The starting design is an 89-residue minibinder that rests two helices against its target, a peptidyl-prolyl cis-trans isomerase from Pseudomonadota.

Target: MAKAESGQKVRVHYSGKLDDGTEFDSSASDGPMELTIGEGDALPAFEQALIGMAPGDTKTVHVPAAEAHGVHFPDMIRTVDRSAIPGSDDLTVGTRISATLMGGVRAYLRILDISDDKVTVDLNHPLAGKDLTYEITLVEFA

Starting binder: MNEPLRELERALRNVIKLAYAMEEKLDNGKDVPPQDYEFFLVLAEAGVIQIEQYEKRFAGYKAKIDEDLVREFREAVERLRAKVERAKQ

Modelled complex:
Amino acid sequence: MAKAESGQKVRVHYSGKLDDGTEFDSSASDGPMELTIGEGDALPAFEQALIGMAPGDTKTVHVPAAEAHGVHFPDMIRTVDRSAIPGSDDLTVGTRISATLMGGVRAYLRILDISDDKVTVDLNHPLAGKDLTYEITLVEFA
Amino acid sequence: MNEPLRELERALRNVIKLAYAMEEKLDNGKDVPPQDYEFFLVLAEAGVIQIEQYEKRFAGYKAKIDEDLVREFREAVERLRAKVERAKQ
């Protein structure tokens, strides 16, 4: 039985969950993901887990936050003038919004605090500080 | 998928696009509102932090940030900053 090794192109199914059970991503709706092992198409821990798998094998892999989207970094929390955020009349603390900036540029912002003329936003990735657990099934060599 | 790298590079491209849009306004004699420029600087600083954290987090890993993209990001930010400063004179 051939087993997966670095440099091989494979198709995999996966589901990703947080410690509280929330599923943050999966291959269910789009079908198997195709990647070349060792090329950086997925997180290092994800790609490493594929080594030695045969078609039909399933592994569960835990990825600490530091090896995933990073620790939550306080320097990415910023307070800005409320007027710099277009269409901000309906801001709600704790939500993520999409703001269209000059030139049609889209920015996605999580709102931490709203005051008179200021808004505090968190520019960290939504999964910063969160450990990830993947269940990975090797479907086939591609 | 290397979602951290892909997301980082998208964020850098967005800062570059924003810098080009503001530069275009200045090149055409138009004003860039100060609050919009301040927010641009916040996003640019976040980009710098993200580059540093990615390189630290994945030291030794094969998937590297596109060097041409990082160069373009730094140049676009610096060019816009210089033009904004010249416009204040």

The binder's first helix lies along target L101, M102 and V105. Its second runs from target A84 and V80, past R78 and M76, to H69 and P44, while both chain-start and post-helix loops meet the target around G40. All structures and outcomes here are computed, not measured: each binding change reflects how a structure prediction model rates that variant's interface. Each mutant is built on the running best and compared with it.

Problem: Is predicted binding stronger or weaker with N14→T and I49→V?

Solution: Weaker. On the first helix, T14 trades target V105 for A107. On the second, the shorter V49 keeps target F73 but loses D75 and M76. That lost reach may matter, though either mutation could be responsible. The starting design stays.

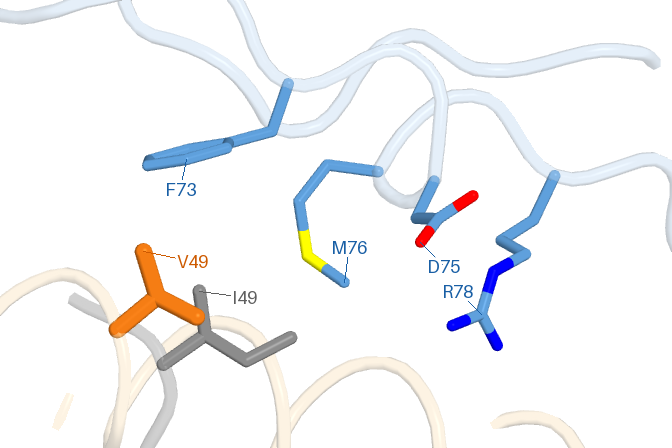
I49→V near target F73, D75, M76 and R78, with the old side chain gray, the new one orange and target residues blue. Throughout, dashed lines are the polar contacts of just the one model drawn; the text goes by what most predictions agree on, which may be fewer bonds.

Problem: Do F39→K and E45→D make the modelled association less stable?

Solution: Yes, far less, and no reliable pose emerges. Binder F39 had nestled among target V80, A84, L101 and L109, while E45 formed a salt bridge with target R78. Lysine brings charge to a greasy patch and aspartate shortens the acid's reach, so either could hurt.

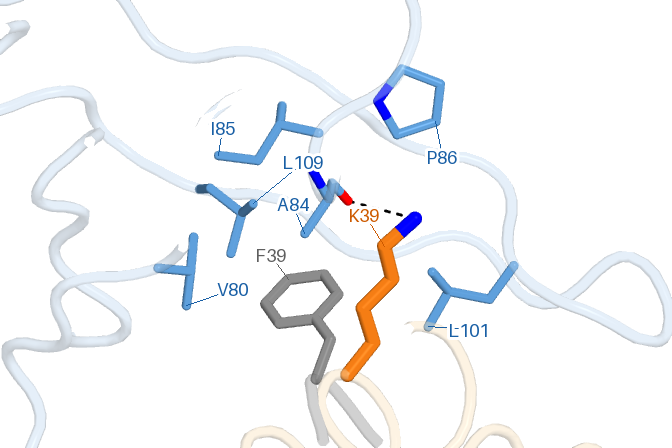
F39→K beside target V80, A84, L101 and L109.

Problem: What's the predicted effect of A21→K on binding?

Solution: Negative. The small A21 on the first helix fits against target M102, whereas lysine meets G103 instead. A long, charged side chain probably suits that close, nonpolar contact poorly.

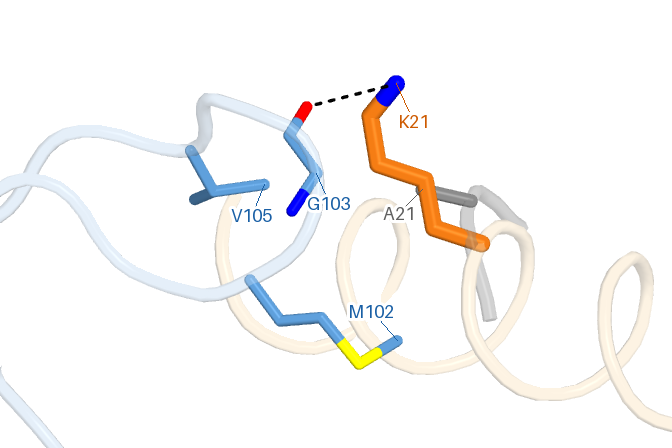
A21→K beside target M102, G103 and V105.

Problem: Should I expect V42→R to boost binding?

Solution: No, expect a steep decline, with no dependable pose. V42, on the second helix, lies against target R78 and V80. Arginine likely crowds the spot and sets one positive charge beside another.

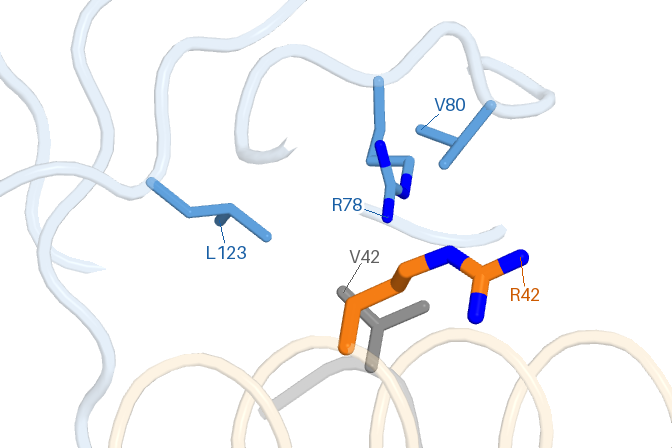
V42→R near target R78, V80 and L123.

Problem: Are K17→R and D36→E predicted to improve binding, or are they a liability?

Solution: They improve it, and both are carried forward. R17 touches target V105 just as lysine did. D36 only grazed target A84 and M102, while the longer E36 settles against A84 and P86, and nearby binder F39 gains target I85. Extra reach plausibly helps, but the credit belongs to the pair.

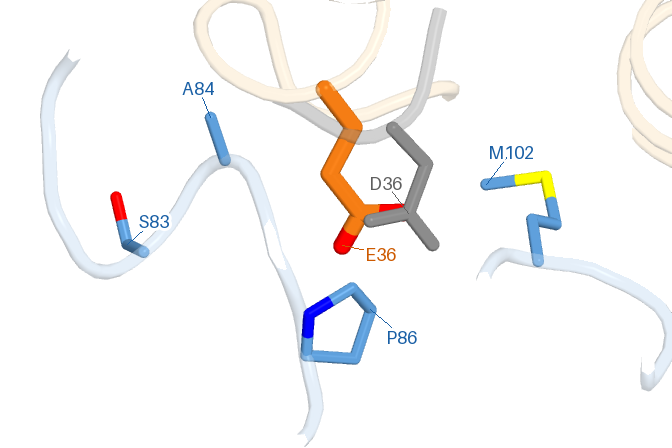
D36→E near target S83, A84, P86 and M102.

Problem: Do M1→Y and L18→I make predicted binding stronger or weaker?

Solution: Neither; about equal, so the running best stands. The binder's first residue leaves target M33 and D41 for F24, H125, P126 and L127, with a backbone hydrogen bond to H69. I18 stays nonpolar, keeping target L101 and M102 and adding V105. Gains and losses may cancel.

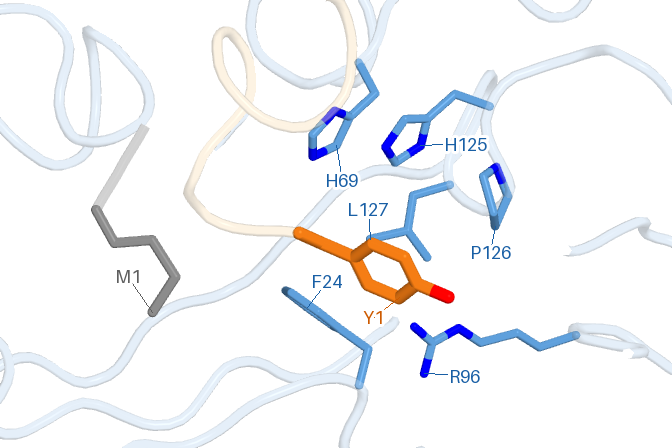
M1→Y near target F24, H69, H125 and L127, with the old binder laid onto the new pose.

Problem: Is the modelled association less stable with P33→M and Q53→F?

Solution: Yes, less stable. The loop residue P33 brushed target M102, and methionine finds no lasting partner. On the second helix, F53 leaves target F73 for H69 and G70. Losing proline's stiffness or glutamine's polarity could cost something, but the contacts don't settle it.

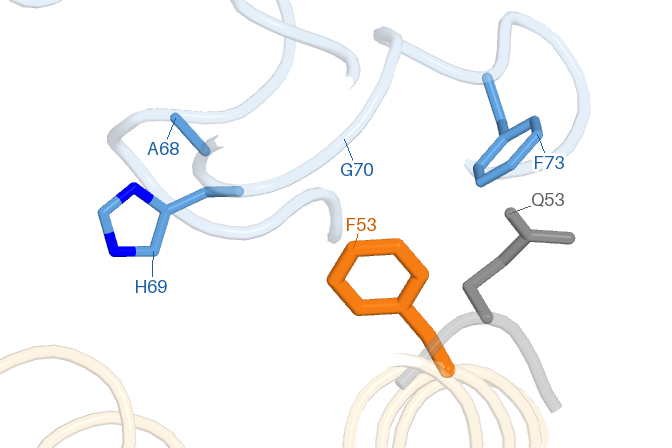
Q53→F near target H69, G70 and F73.

Problem: What effect are L43→N and R57→Y predicted to have on binding?

Solution: Strongly negative, leaving the pose uncertain. Binder L43 had touched target L123, and R57 had lain along target A66, E67, H69 and G70, hydrogen bonding to the A68 backbone. Asparagine removes a nonpolar contact and tyrosine puts a rigid ring in a flexible chain's place; their effects can't be separated.

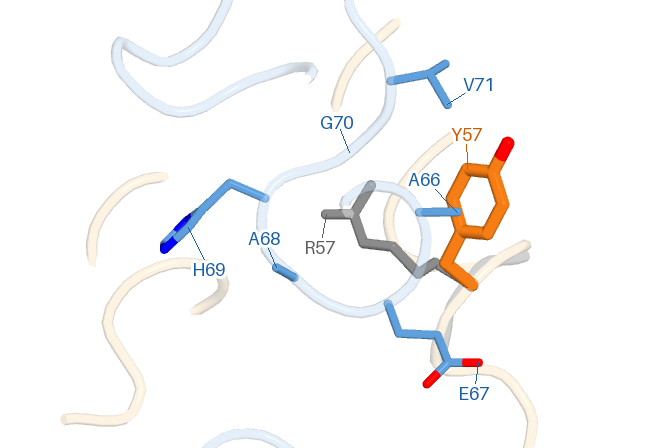
R57→Y beside target A66, E67, A68, H69 and G70.

Problem: Should I expect a boost from V42→K and I49→F?

Solution: No, expect a sharp drop and no trustworthy pose. Binder V42 had rested on target R78, and I49 on target F73 and M76. Lysine repeats the positive charge that arginine brought to position 42, making it the likelier cause, though the bulky F49 may contribute.

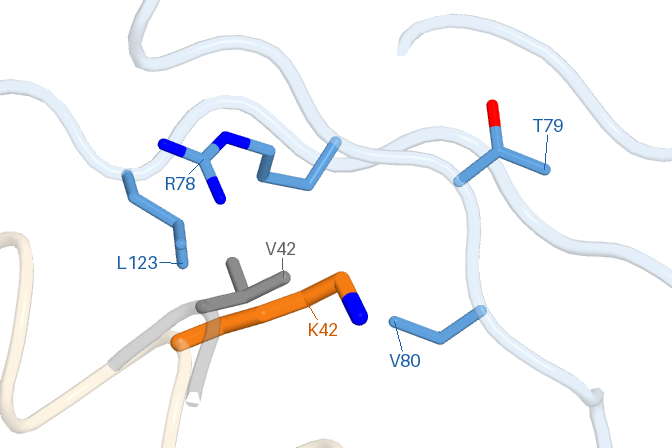
V42→K near target R78, V80 and L123.

Problem: In the prediction, does L18→K improve binding, or is it a liability?

Solution: It's a severe liability, and the model cannot place the binder with confidence. L18 covers target L101 and M102. The mutant carrying isoleucine here held level, which suggests this patch needs hydrocarbon and tolerates charge badly.

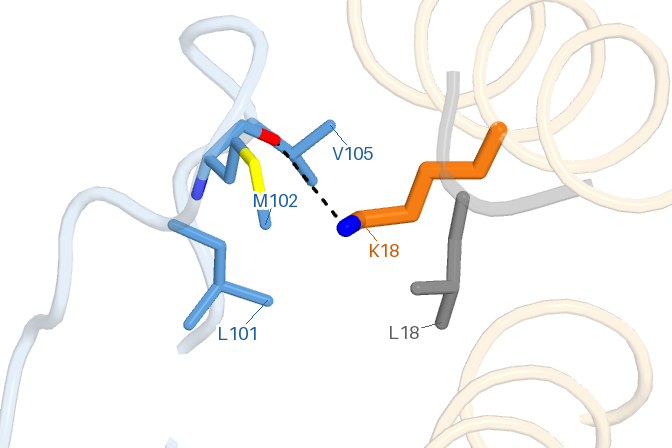
L18→K beside target L101, M102 and V105.

Problem: Pick the word for the K25→P mutant's predicted binding: stronger or weaker?

Solution: Weaker, by far. K25 leans on target M102, which proline hardly reaches. Binder E36 also loses target A84 and P86, and binder F39 loses target V80. Proline may distort the first helix and unsettle its neighbor.

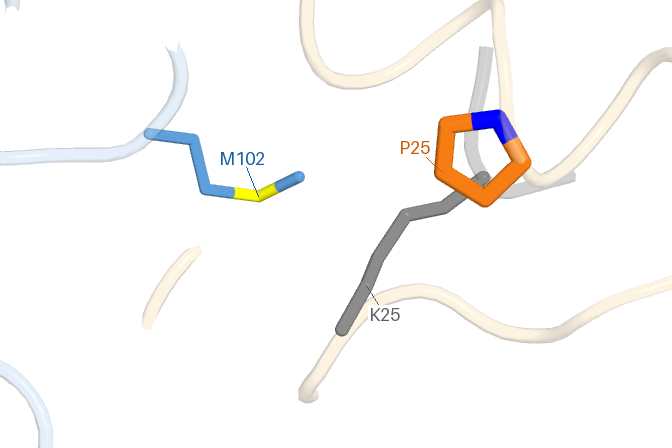
K25→P beside target M102.

Problem: Does R57→I make the modelled association less stable?

Solution: No, it becomes more stable, and this mutant is the new running best. Isoleucine gives up arginine's hydrogen bond to the target A68 backbone and its contacts with A66 and G70, but keeps E67 and H69 and gains P44. A compact nonpolar side chain seems to suit that proline ring.

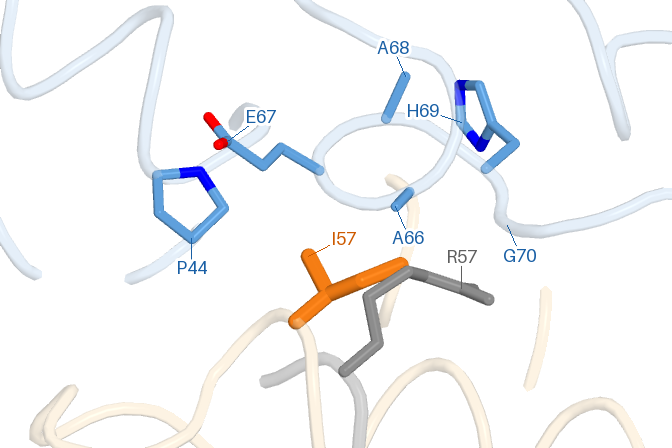
R57→I near target P44, A66, E67, A68 and H69.

Problem: What's the computed effect of L43→F and A46→P on binding?

Solution: Negative. Binder L43 only skimmed target L101 and L123, while phenylalanine reaches V105 and A107. P46 touches target L123 as alanine did, but proline lacks the backbone hydrogen a helix needs. Strain may outweigh the new contacts, though neither mutation is tested alone.

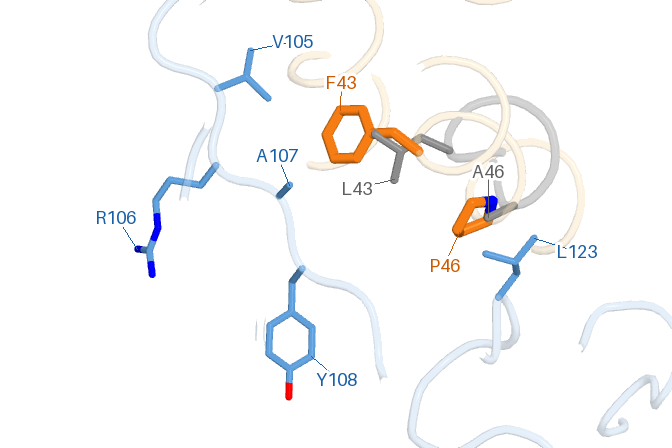
L43→F and A46→P near target V105, A107 and L123, with the old binder laid onto the new pose.

Problem: Should I expect V42→I to boost binding?

Solution: No, expect no real change, and valine stays. Both side chains touch target R78 and L123. The site apparently accepts a slightly larger uncharged residue without rewarding it.

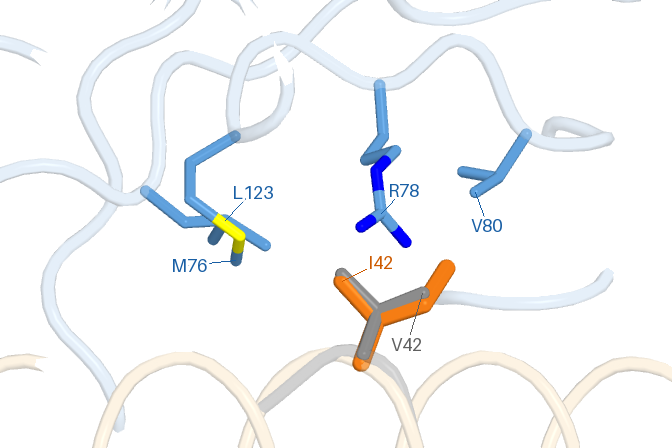
V42→I near target M76, R78, V80 and L123.

Problem: Do N14→D and I49→K improve predicted binding, or are they a liability?

Solution: They improve it, and both join the running best. N14 had touched target V105 and hydrogen bonded to the R106 backbone; aspartate only grazes them. K49 retains target F73 and M76, presumably through its hydrocarbon stem, and its charge may suit nearby target D75, though no salt bridge appears. Binder Q50 gains a hydrogen bond to the target H69 backbone. Neither mutation can be credited alone.

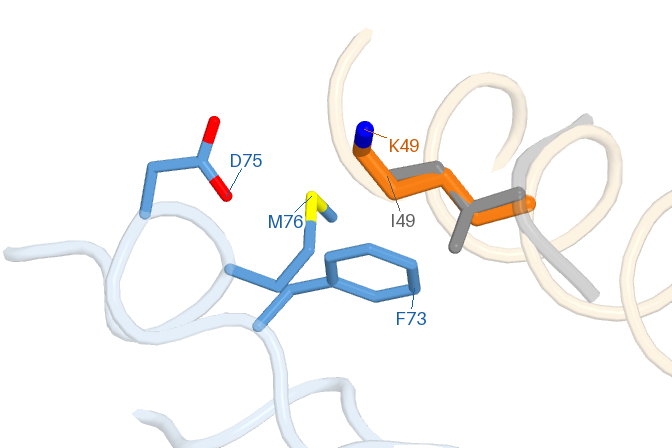
I49→K beside target F73, D75 and M76.

Problem: With E3→K and P4→S, is predicted binding stronger or weaker?

Solution: Weaker. E3 scarcely met target D41, and K3 holds no steady contact. P4, at the start of the first helix, sat on target A42 and L43, whereas serine just brushes L43 and H69. Binder M1 also loses target Y14, A42 and F46, so the pair may loosen this end of the chain.

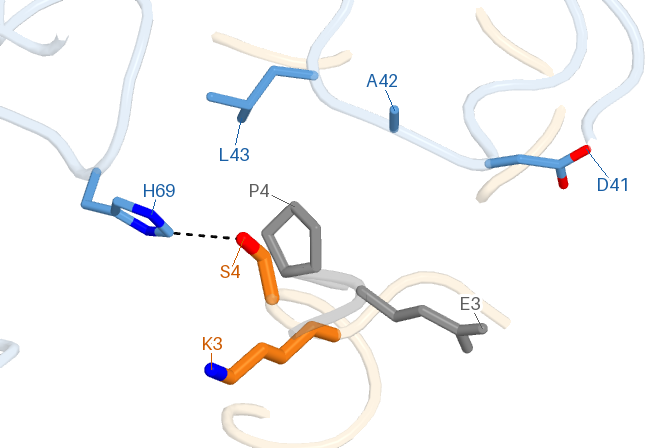
P4→S and E3→K near target D41, A42, L43 and H69.

Problem: Does F58→Y make the modelled association less stable?

Solution: No, stability is about the same, and phenylalanine stays. At the end of the second helix, tyrosine keeps target G40 and P44, loses L43 and adds a hydrogen bond to the A42 backbone. The exchange appears even.

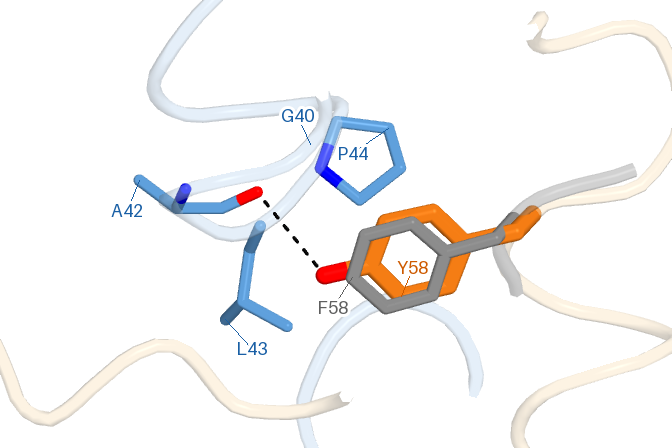
F58→Y beside target G40, A42, L43 and P44.

The best design overall carries N14→D, K17→R, D36→E, I49→K and R57→I. It has a confidently modelled interface and is predicted to bind far better than the start.

Final binder: MNEPLRELERALRDVIRLAYAMEEKLDNGKDVPPQEYEFFLVLAEAGVKQIEQYEKIFAGYKAKIDEDLVREFREAVERLRAKVERAKQ

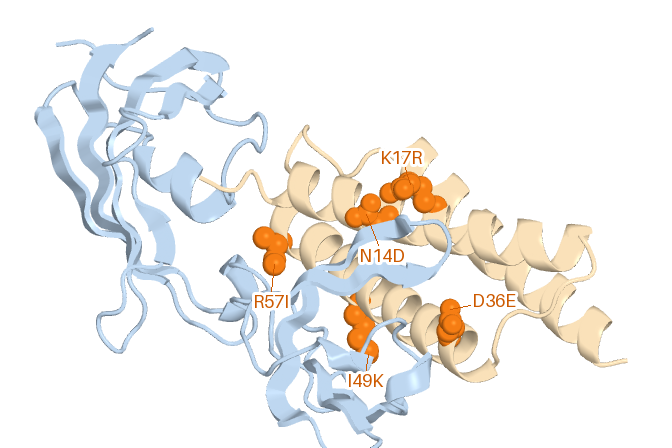
The whole final complex, with the target pale blue, the binder pale orange and side chains that differ from the start as orange spheres.

Against this target, the predictions favor nonpolar side chains at the main contacts: binder L18 and a small A21 against target M102, F39 among target V80, I85, L101 and L109, and valine or isoleucine at 42 beside target R78 and L123. Around target P44, they favor isoleucine at binder 57 and accept either phenylalanine or tyrosine at 58.

Charged residues fit where they have reach or a partner. Binder E45 pairs with target R78, E36 extends to target A84 and P86, and K49 spans target F73 and M76, though the last two arrived with other mutations. Binder Q50, Q53 and Y54 add hydrogen bonds at target H69 and V71, while M1 and P4 hold the chain's start near target A42.

The predictions argue against positive charge at binder 18, 21 and 42, and against proline at 25. On evidence from paired mutations only, they also discourage lysine at 39, proline at 46 and serine at 4.